The target was thioredoxin from Syntrophothermus, with the sequence: MSAIIDVGTSEFVEEVLTSQLPVLVVFRAPWCGFCQLMNRVLEAIARDYDGRLKVVRVNADENRNLAAWYEVYAVPETILFVDGHEQQRITGYRERDELARMINRVIFHA

The starting design was an 88-residue minibinder: GEEDEKRAREIFKMLENAREGNKLTVEEFIALGKEYLEIVDDEDKDFMPAMVYAKLKQYYGDEDNEEKEEFLAELSKNPQVKRVIASQ

Co-folded model of the target and the binder:
Amino acid sequence: MSAIIDVGTSEFVEEVLTSQLPVLVVFRAPWCGFCQLMNRVLEAIARDYDGRLKVVRVNADENRNLAAWYEVYAVPETILFVDGHEQQRITGYRERDELARMINRVIFHA
Amino acid sequence: GEEDEKRAREIFKMLENAREGNKLTVEEFIALGKEYLEIVDDEDKDFMPAMVYAKLKQYYGDEDNEEKEEFLAELSKNPQVKRVIASQ
């Protein structure tokens, strides 16, 4: 059971775009209080979807070019990728059940 | 420049969505990919070849096309592309 992976620009293609699993990417920053609150939500998601979903965090301050390319203008920003393609995006803090509903709609067509 | 940055963002979106809506042929994808790589900043020059490689393989991997194979071979010289290949 792998924990959440911290990924930068140099790892993004191999960890997200070419992943065989769906990837939940969360852009965050150290100054962002809601990003800190969201860590526990992401830990629960990683446990709940172990083996079916990869959970990745990107520090938007340290990876400004990547954030710009994906038009991330606020943190936290959550993007679900499937087969290297953005499927859904949510701006702002979300509770576990809301993220799970989004993930299920995309992965299980629910 | 500012115009190059705007054009690079336009191309990025076109390459990312190449198989959505107005689908690009493999030749159109390659032409845009080459233009994109000429105009991106030095700090993006490792990430962008890897992205172009990954999308070209994903979207057109099953097409028999000599220009595609030549472009993939050229992209494969890039260190980040080598990491992508090794990770698969």

All structures and binding effects described here were predicted by computation, and none was measured.

The first candidate carried E43→N/R83→F, at binder residues that only grazed the target's N65 and E14, respectively. The result was a large predicted loss, and the starting design remained the incumbent, the best design so far. No reliable pose emerged. Phenylalanine may have been a poor neighbor for the acidic E14, but the two changes could not be separated.

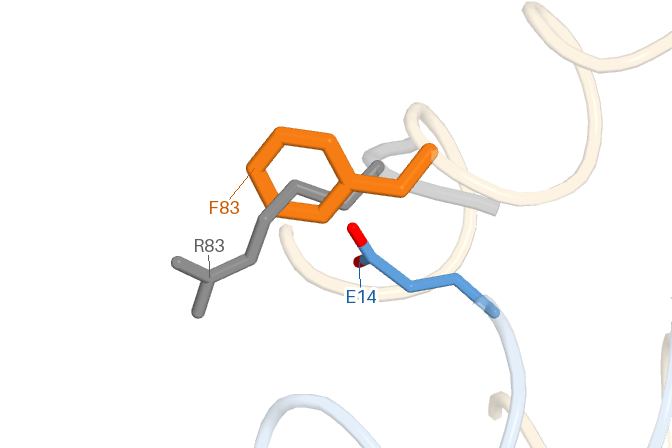
R83→F near target E14, with the variant laid onto the earlier design's pose; in close-ups the old side chain is gray, the new one orange and target residues blue. Here and below, any dashes link polar atoms that lie close in one sampled model; the description keeps to bonds found in a majority of the models.

In E43→I/S87→E, the glutamate beside target N65 was replaced along with a serine that rested on target E14. Predicted binding was much weaker, and the pair was discarded. The binder could not be placed with confidence. A new carboxylate next to E14 could have caused repulsion, although the isoleucine may also have contributed.

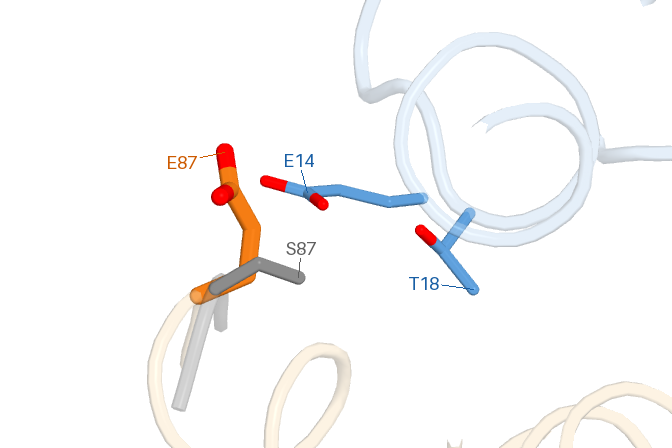
S87→E, with target E14 and T18.

E43→L/D44→N altered neighbors in the binder's third helix, where D44 hydrogen-bonded to target N65 and lay against target W69. The pair was predicted to impair binding and was not kept. L43 stayed peripheral, while N44 preserved the hydrogen bond but lost the packing on W69. Bonding to N65 therefore seemed to be only part of the aspartate's role.

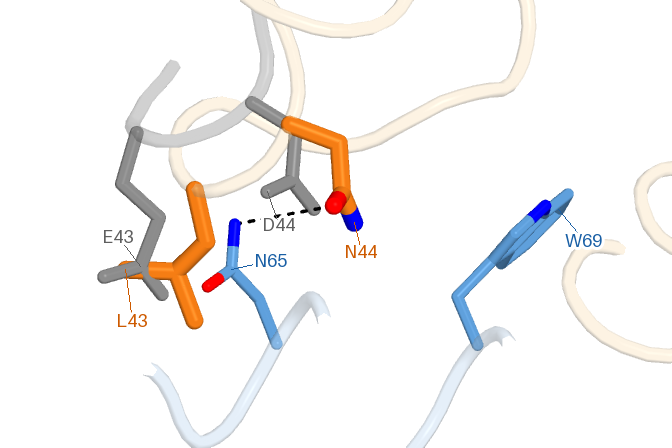
E43→L/D44→N, with target N65 and W69.

The next candidate, M48→A/K55→Q, replaced a methionine packed against target W69 and a lysine hydrogen-bonded to the backbone of target G84. Predicted affinity decreased, so the incumbent stood. Neither new residue held a steady contact, and W69 gained the binder's F47 as a partner while losing its R9. Either shortened side chain could have been responsible.

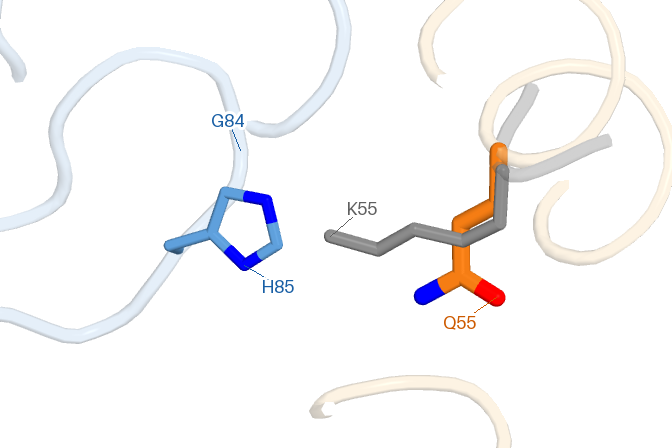
K55→Q, with target G84 and H85.

K55→R changed only the binder lysine that reached the target's G84 backbone. It brought a predicted gain and became the incumbent. Arginine made the same hydrogen bond, so no new contact explained the difference. Its longer reach and flat guanidinium group, rich in hydrogen-bond donors, may have met the backbone with better geometry.

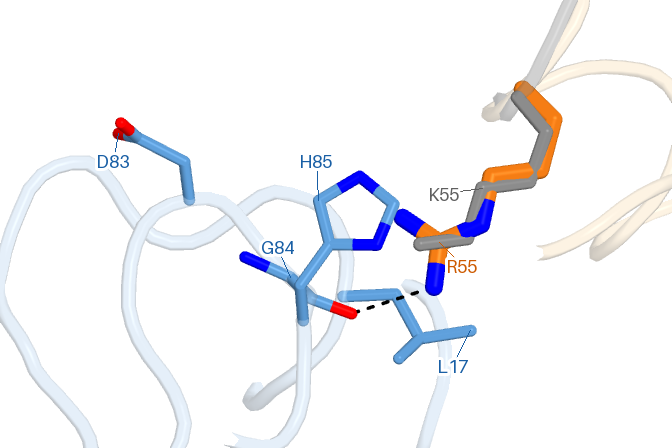
K55→R, with target L17, D83, G84 and H85.

R55→M/L56→M exchanged that arginine, with its bond to G84, and an adjacent leucine that had no regular target contact. Predicted affinity fell sharply, and both changes were dropped. The complex had no dependable pose. Methionine's side chain cannot donate a hydrogen bond, a plausible cause, though an effect at position 56 could not be excluded.

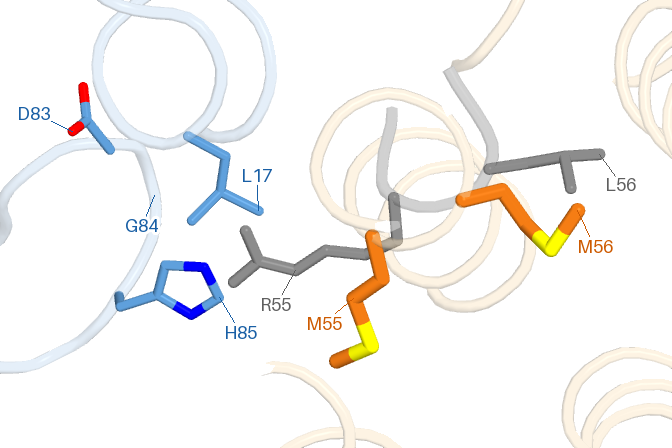
R55→M/L56→M, with target L17, D83, G84 and H85.

D44→A/Q80→H involved two helices of the binder. In the incumbent, D44 hydrogen-bonded to target N65 and W69 and packed on the latter, while Q80 leaned on target S10. The candidate was predicted to diminish binding greatly and was set aside. H80 still met S10, but A44 lost hold of the target, and the binder's F47 came away from target F12, V13 and L66. A new contact between binder M51 and target L17 did not compensate. The aspartate may have helped seat the helix bearing F47, though it was not changed alone.

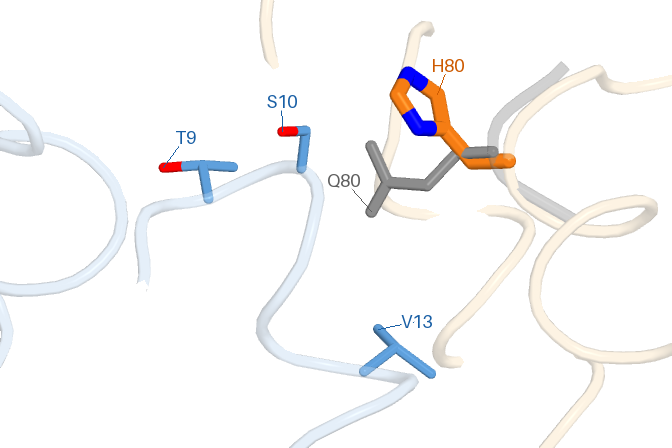
Q80→H, with target T9, S10 and V13.

A50→Y/Q80→H combined the same replacement beside target S10 with a change to an alanine lying against target V13. A large predicted loss left the incumbent in place. No credible pose was found. Tyrosine probably needed more room than V13 allowed, but H80, present in both of the last two candidates, was also suspect.

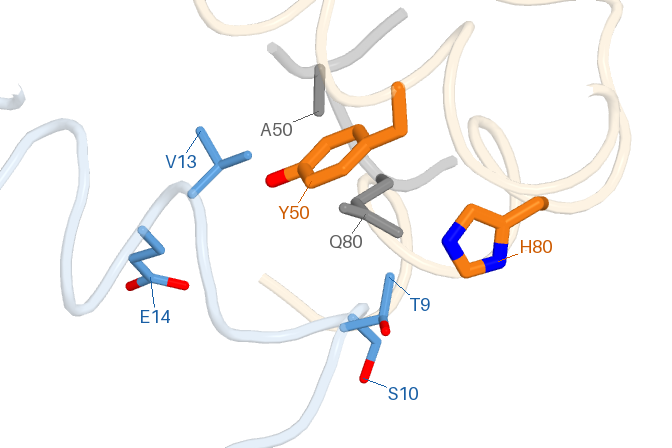
A50→Y/Q80→H, with target T9, S10, V13 and E14.

V84→F/S87→H put rings into the binder's fifth helix, where the valine touched target V13 and E14 and the serine touched E14. Predicted binding was far weaker, and neither was retained. Both new residues kept those contacts, and H87 added a hydrogen bond to E14. Binder F47 also reached W69, R55 the L17 backbone and R83 the target's S10. However, binder Q58 lost its bond to the D83 backbone, and Y59 its packing on H85. The added bulk may have shifted the binder, creating contacts in some places at the expense of this loop and strand of the target.

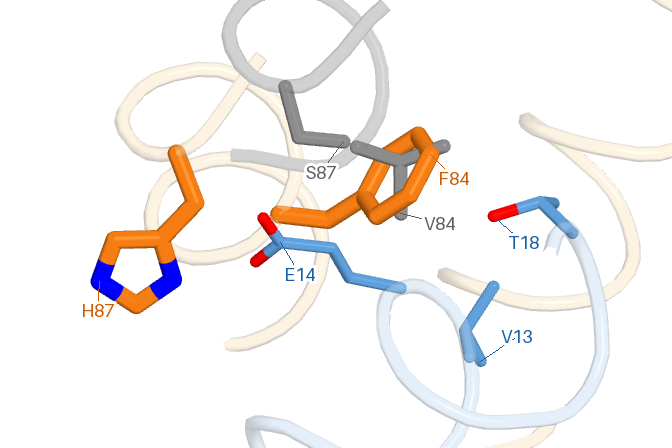
V84→F/S87→H, with target V13, E14 and T18.

The single change F12→L replaced a phenylalanine of the binder's first helix that lay against target W69 and Y70. It was predicted to impair binding severely and was rejected. Leucine retained W69 but no longer reached Y70. Hydrophobicity alone appeared insufficient, probably because the broad ring was needed to span both aromatic residues.

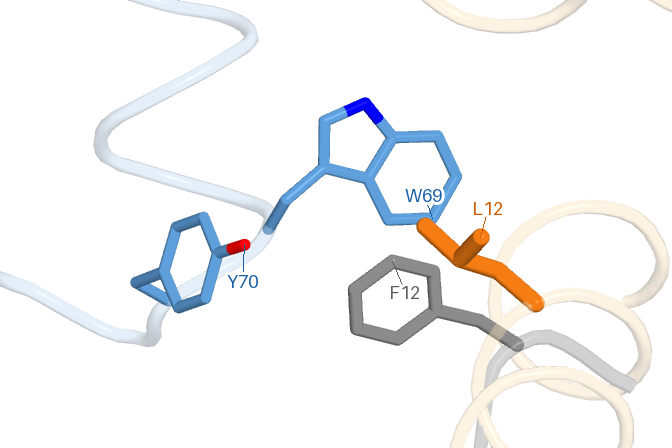
Binder F12→L, with target W69 and Y70.

E16→Q/Q80→N changed a glutamate that by then only brushed target G84 and H85, and the glutamine resting on target S10. Predicted binding was essentially unchanged, and the incumbent stayed. Q16 lightly touched Y70 and H85, N80 drew back from S10, and binder R83 gained a hydrogen bond to the S10 backbone. Both positions seemed to tolerate conservative polar replacements, unless opposing effects had canceled.

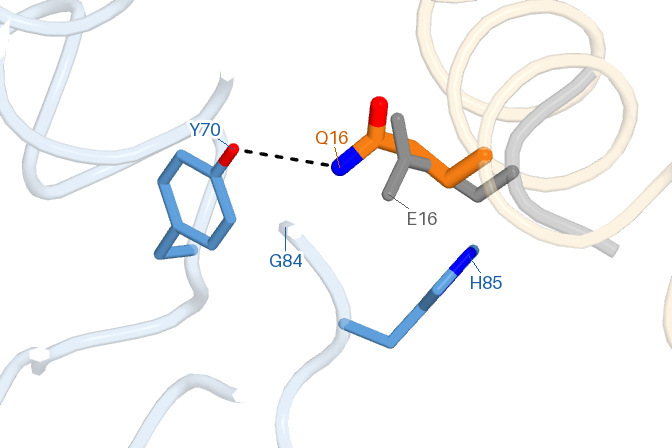
E16→Q, with target Y70, G84 and H85.

R55→S was a lone change to the binder's hydrogen-bond donor for target G84. Predicted affinity decreased steeply, so arginine remained. The binder no longer had a trustworthy pose. Serine can donate a hydrogen bond but was presumably too short to reach. Together with the glutamine and methionine candidates, this suggested a need for both length and positive charge.

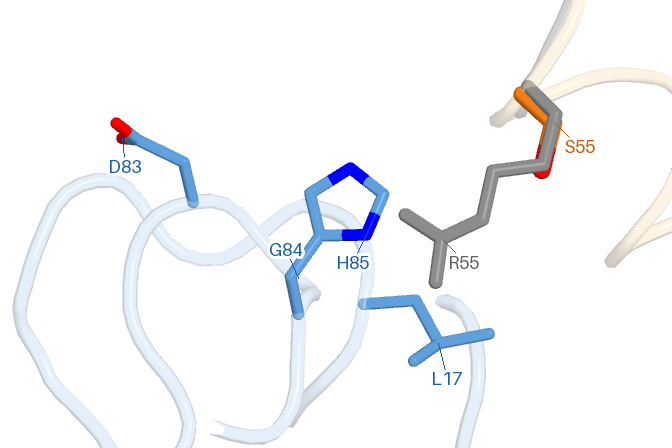
R55→S laid onto the earlier design's pose, with target L17, D83, G84 and H85.

In R9→A/Y59→R, the original arginine skimmed target W69, and the tyrosine both packed against and hydrogen-bonded to target H85. The outcome was a large predicted loss, and the pair went no further. A9 had no lasting contact, and R59 scarcely reached H85. Losing the tyrosine was the likelier cause, since its ring and hydroxyl could engage histidine in complementary ways.

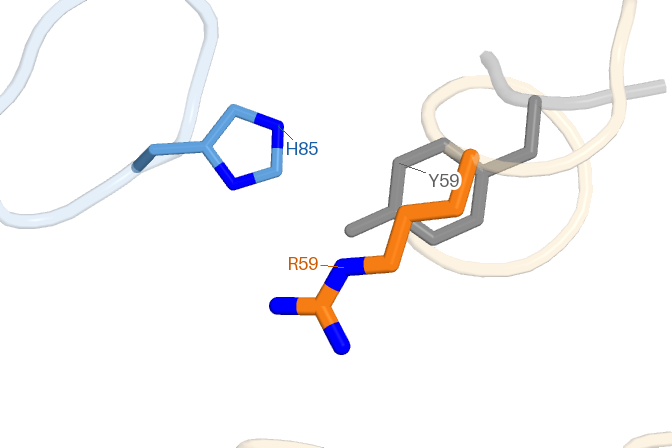
Y59→R, with target H85.

E43→D/R55→A shortened both the glutamate at the fringe of target N65 and the arginine bonded to target G84. Predicted binding was again much weaker, leaving the incumbent unchanged. No convincing pose was obtained. Given the result with serine, removal of the arginine was probably sufficient to explain this.

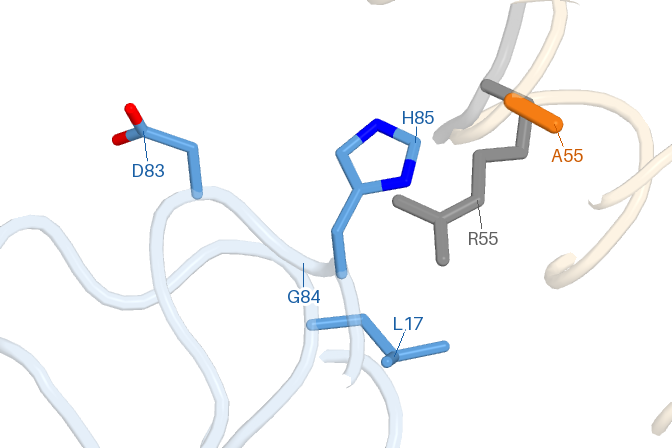
R55→A, with target L17, D83, G84 and H85.

Y36→F/M48→A trimmed two binder residues that packed against target W69. This candidate was predicted to improve binding and became the incumbent. F36 stayed on W69, whereas A48 made no steady contact. Binder F47 gained W69 while giving up target F12, and binder D44 now packed on N65. F47 had also reached W69 in the earlier candidate containing A48, suggesting that removing methionine made room for its ring, and that the earlier loss owed more to Q55. Dropping the tyrosine hydroxyl may also have suited this nonpolar contact, but neither change was tested alone.

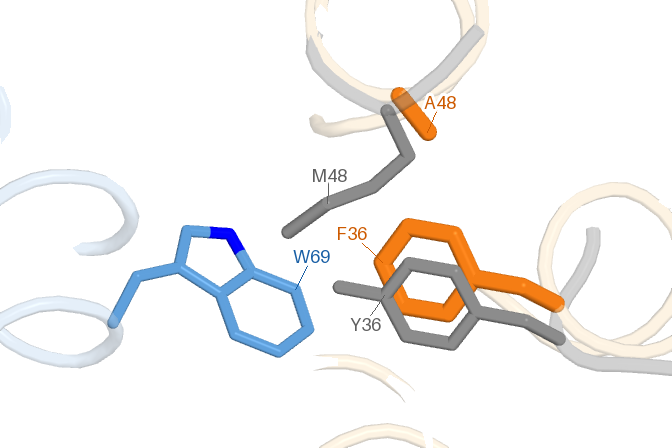
Y36→F/M48→A, with target W69.

E20→K/D41→P replaced two acidic loop residues of the binder, the first without a steady target contact and the second just touching target N65. Predicted affinity increased, and both were carried forward. K20 grazed H85, P41 had no regular contact, and binder E43 settled against N65. These modest differences explained little. Less negative charge may have suited a target surface bearing several acids, or proline may have stiffened the loop before the third helix.

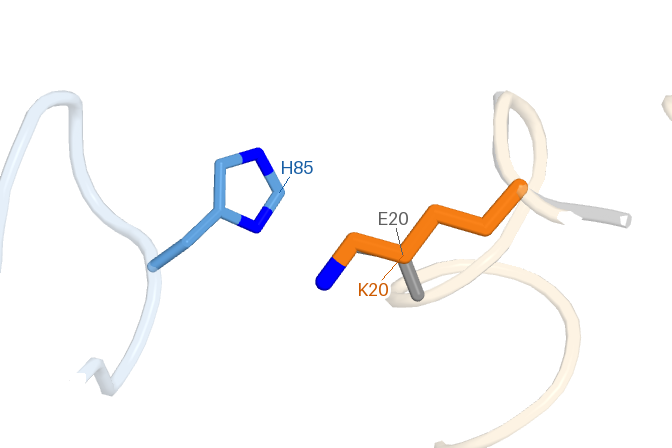
E20→K, with target H85.

R9→K/P49→K changed an arginine that was now hydrogen-bonded to the backbone of target A68, and a third-helix proline with no consistent target contact. The pair was predicted to boost binding and became the new incumbent. K9 only brushed W69 and K49 stayed clear of the target, while binder E43 lost its packing on N65 and D44 its hydrogen bond to W69. The contacts thus did not account for the gain. Proline lacks the backbone NH used in helical hydrogen bonding, so its replacement may have steadied the helix carrying much of the interface.

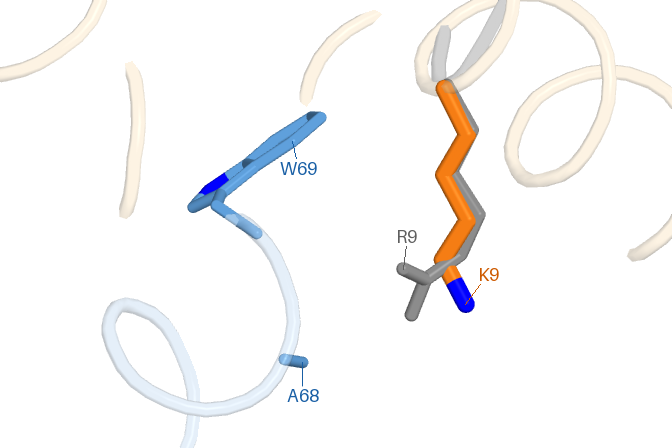
R9→K, with target A68 and W69.

E43→N/R83→N replaced the glutamate at the edge of target N65 and an arginine that now bonded to the target's S10 backbone and formed a salt bridge with E14. There was no appreciable predicted gain or loss, and the incumbent was retained. N43 and N83 barely reached N65 and E14, respectively, while binder D44 recovered its hydrogen bond to W69. The salt bridge appeared dispensable. The tolerance of N43 also pointed toward F83 as the problem in the first candidate, although the background had since changed.

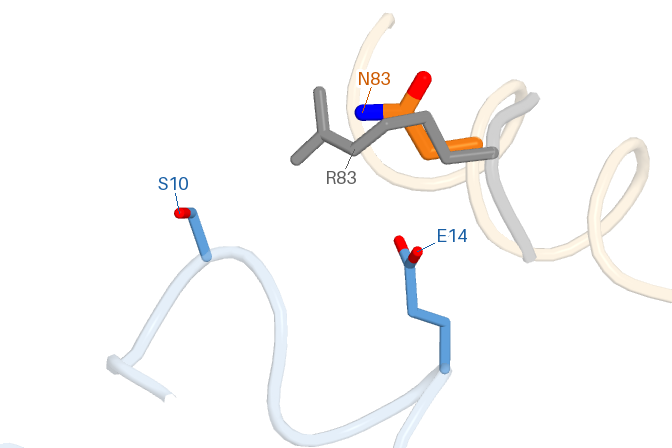
R83→N, with target S10 and E14.

K9→V/E43→Q altered residues in glancing contact with target W69 and N65, respectively. Predicted binding was weaker, and the changes were not adopted. V9 packed on W69 and binder F47 regained target F12, while Q43 had no steady contact. The added packing left the loss unexplained, though valine's poor fit to helical backbones may have contributed.

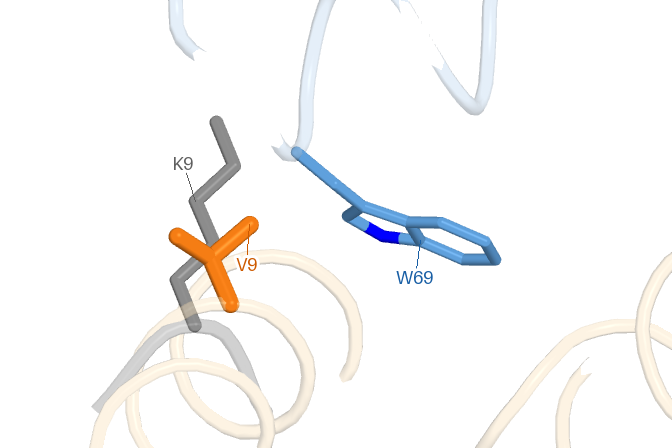
K9→V, with target W69.

The best design overall carried R9→K/E20→K/Y36→F/D41→P/M48→A/P49→K/K55→R. Its interface was modelled with confidence, and its predicted binding was far stronger than that of the starting design.

Its sequence was: GEEDEKRAKEIFKMLENARKGNKLTVEEFIALGKEFLEIVPDEDKDFAKAMVYARLKQYYGDEDNEEKEEFLAELSKNPQVKRVIASQ

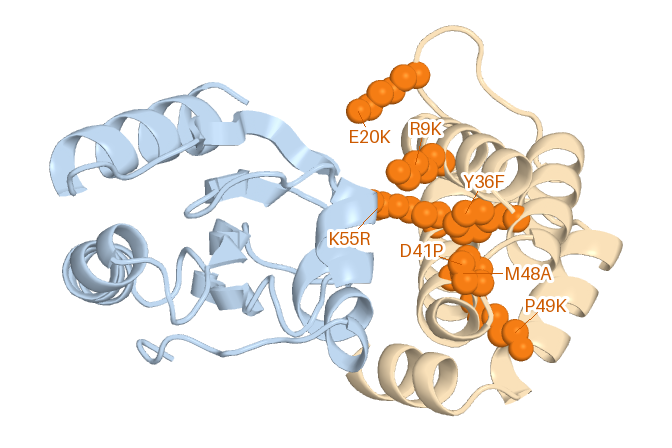
The whole final complex, with the target pale blue, the binder pale orange and side chains that differ from the start as orange spheres.

The predictions favored a binder that surrounded target W69 with nonpolar side chains: A8, F12, F36, V40 and F47. The ring of binder F12 also covered Y70, while F47 extended to target T9, V13 and L66. Aspartate was preferred at position 44, against N65 and W69, and binder K13 paired with target E71. Along the target's D83 to H85, the favored arrangement was a long, positively charged donor at position 55, preferably arginine, for the G84 backbone, with Q58 bonding to the D83 backbone and a tyrosine at 59 against H85. Small residues at 50, 84 and 87 suited the helix bearing target V13 and E14.

The predictions argued against short or uncharged residues at binder position 55 and against leucine at 12. Less directly, because the changes came in pairs, they disfavored losing D44 or Y59, crowding the V13 helix with rings and placing an acid beside E14. They favored the combinations that made room around W69, removed loop acids and took proline out of the third helix, while extra contacts alone were no assurance of stronger predicted binding.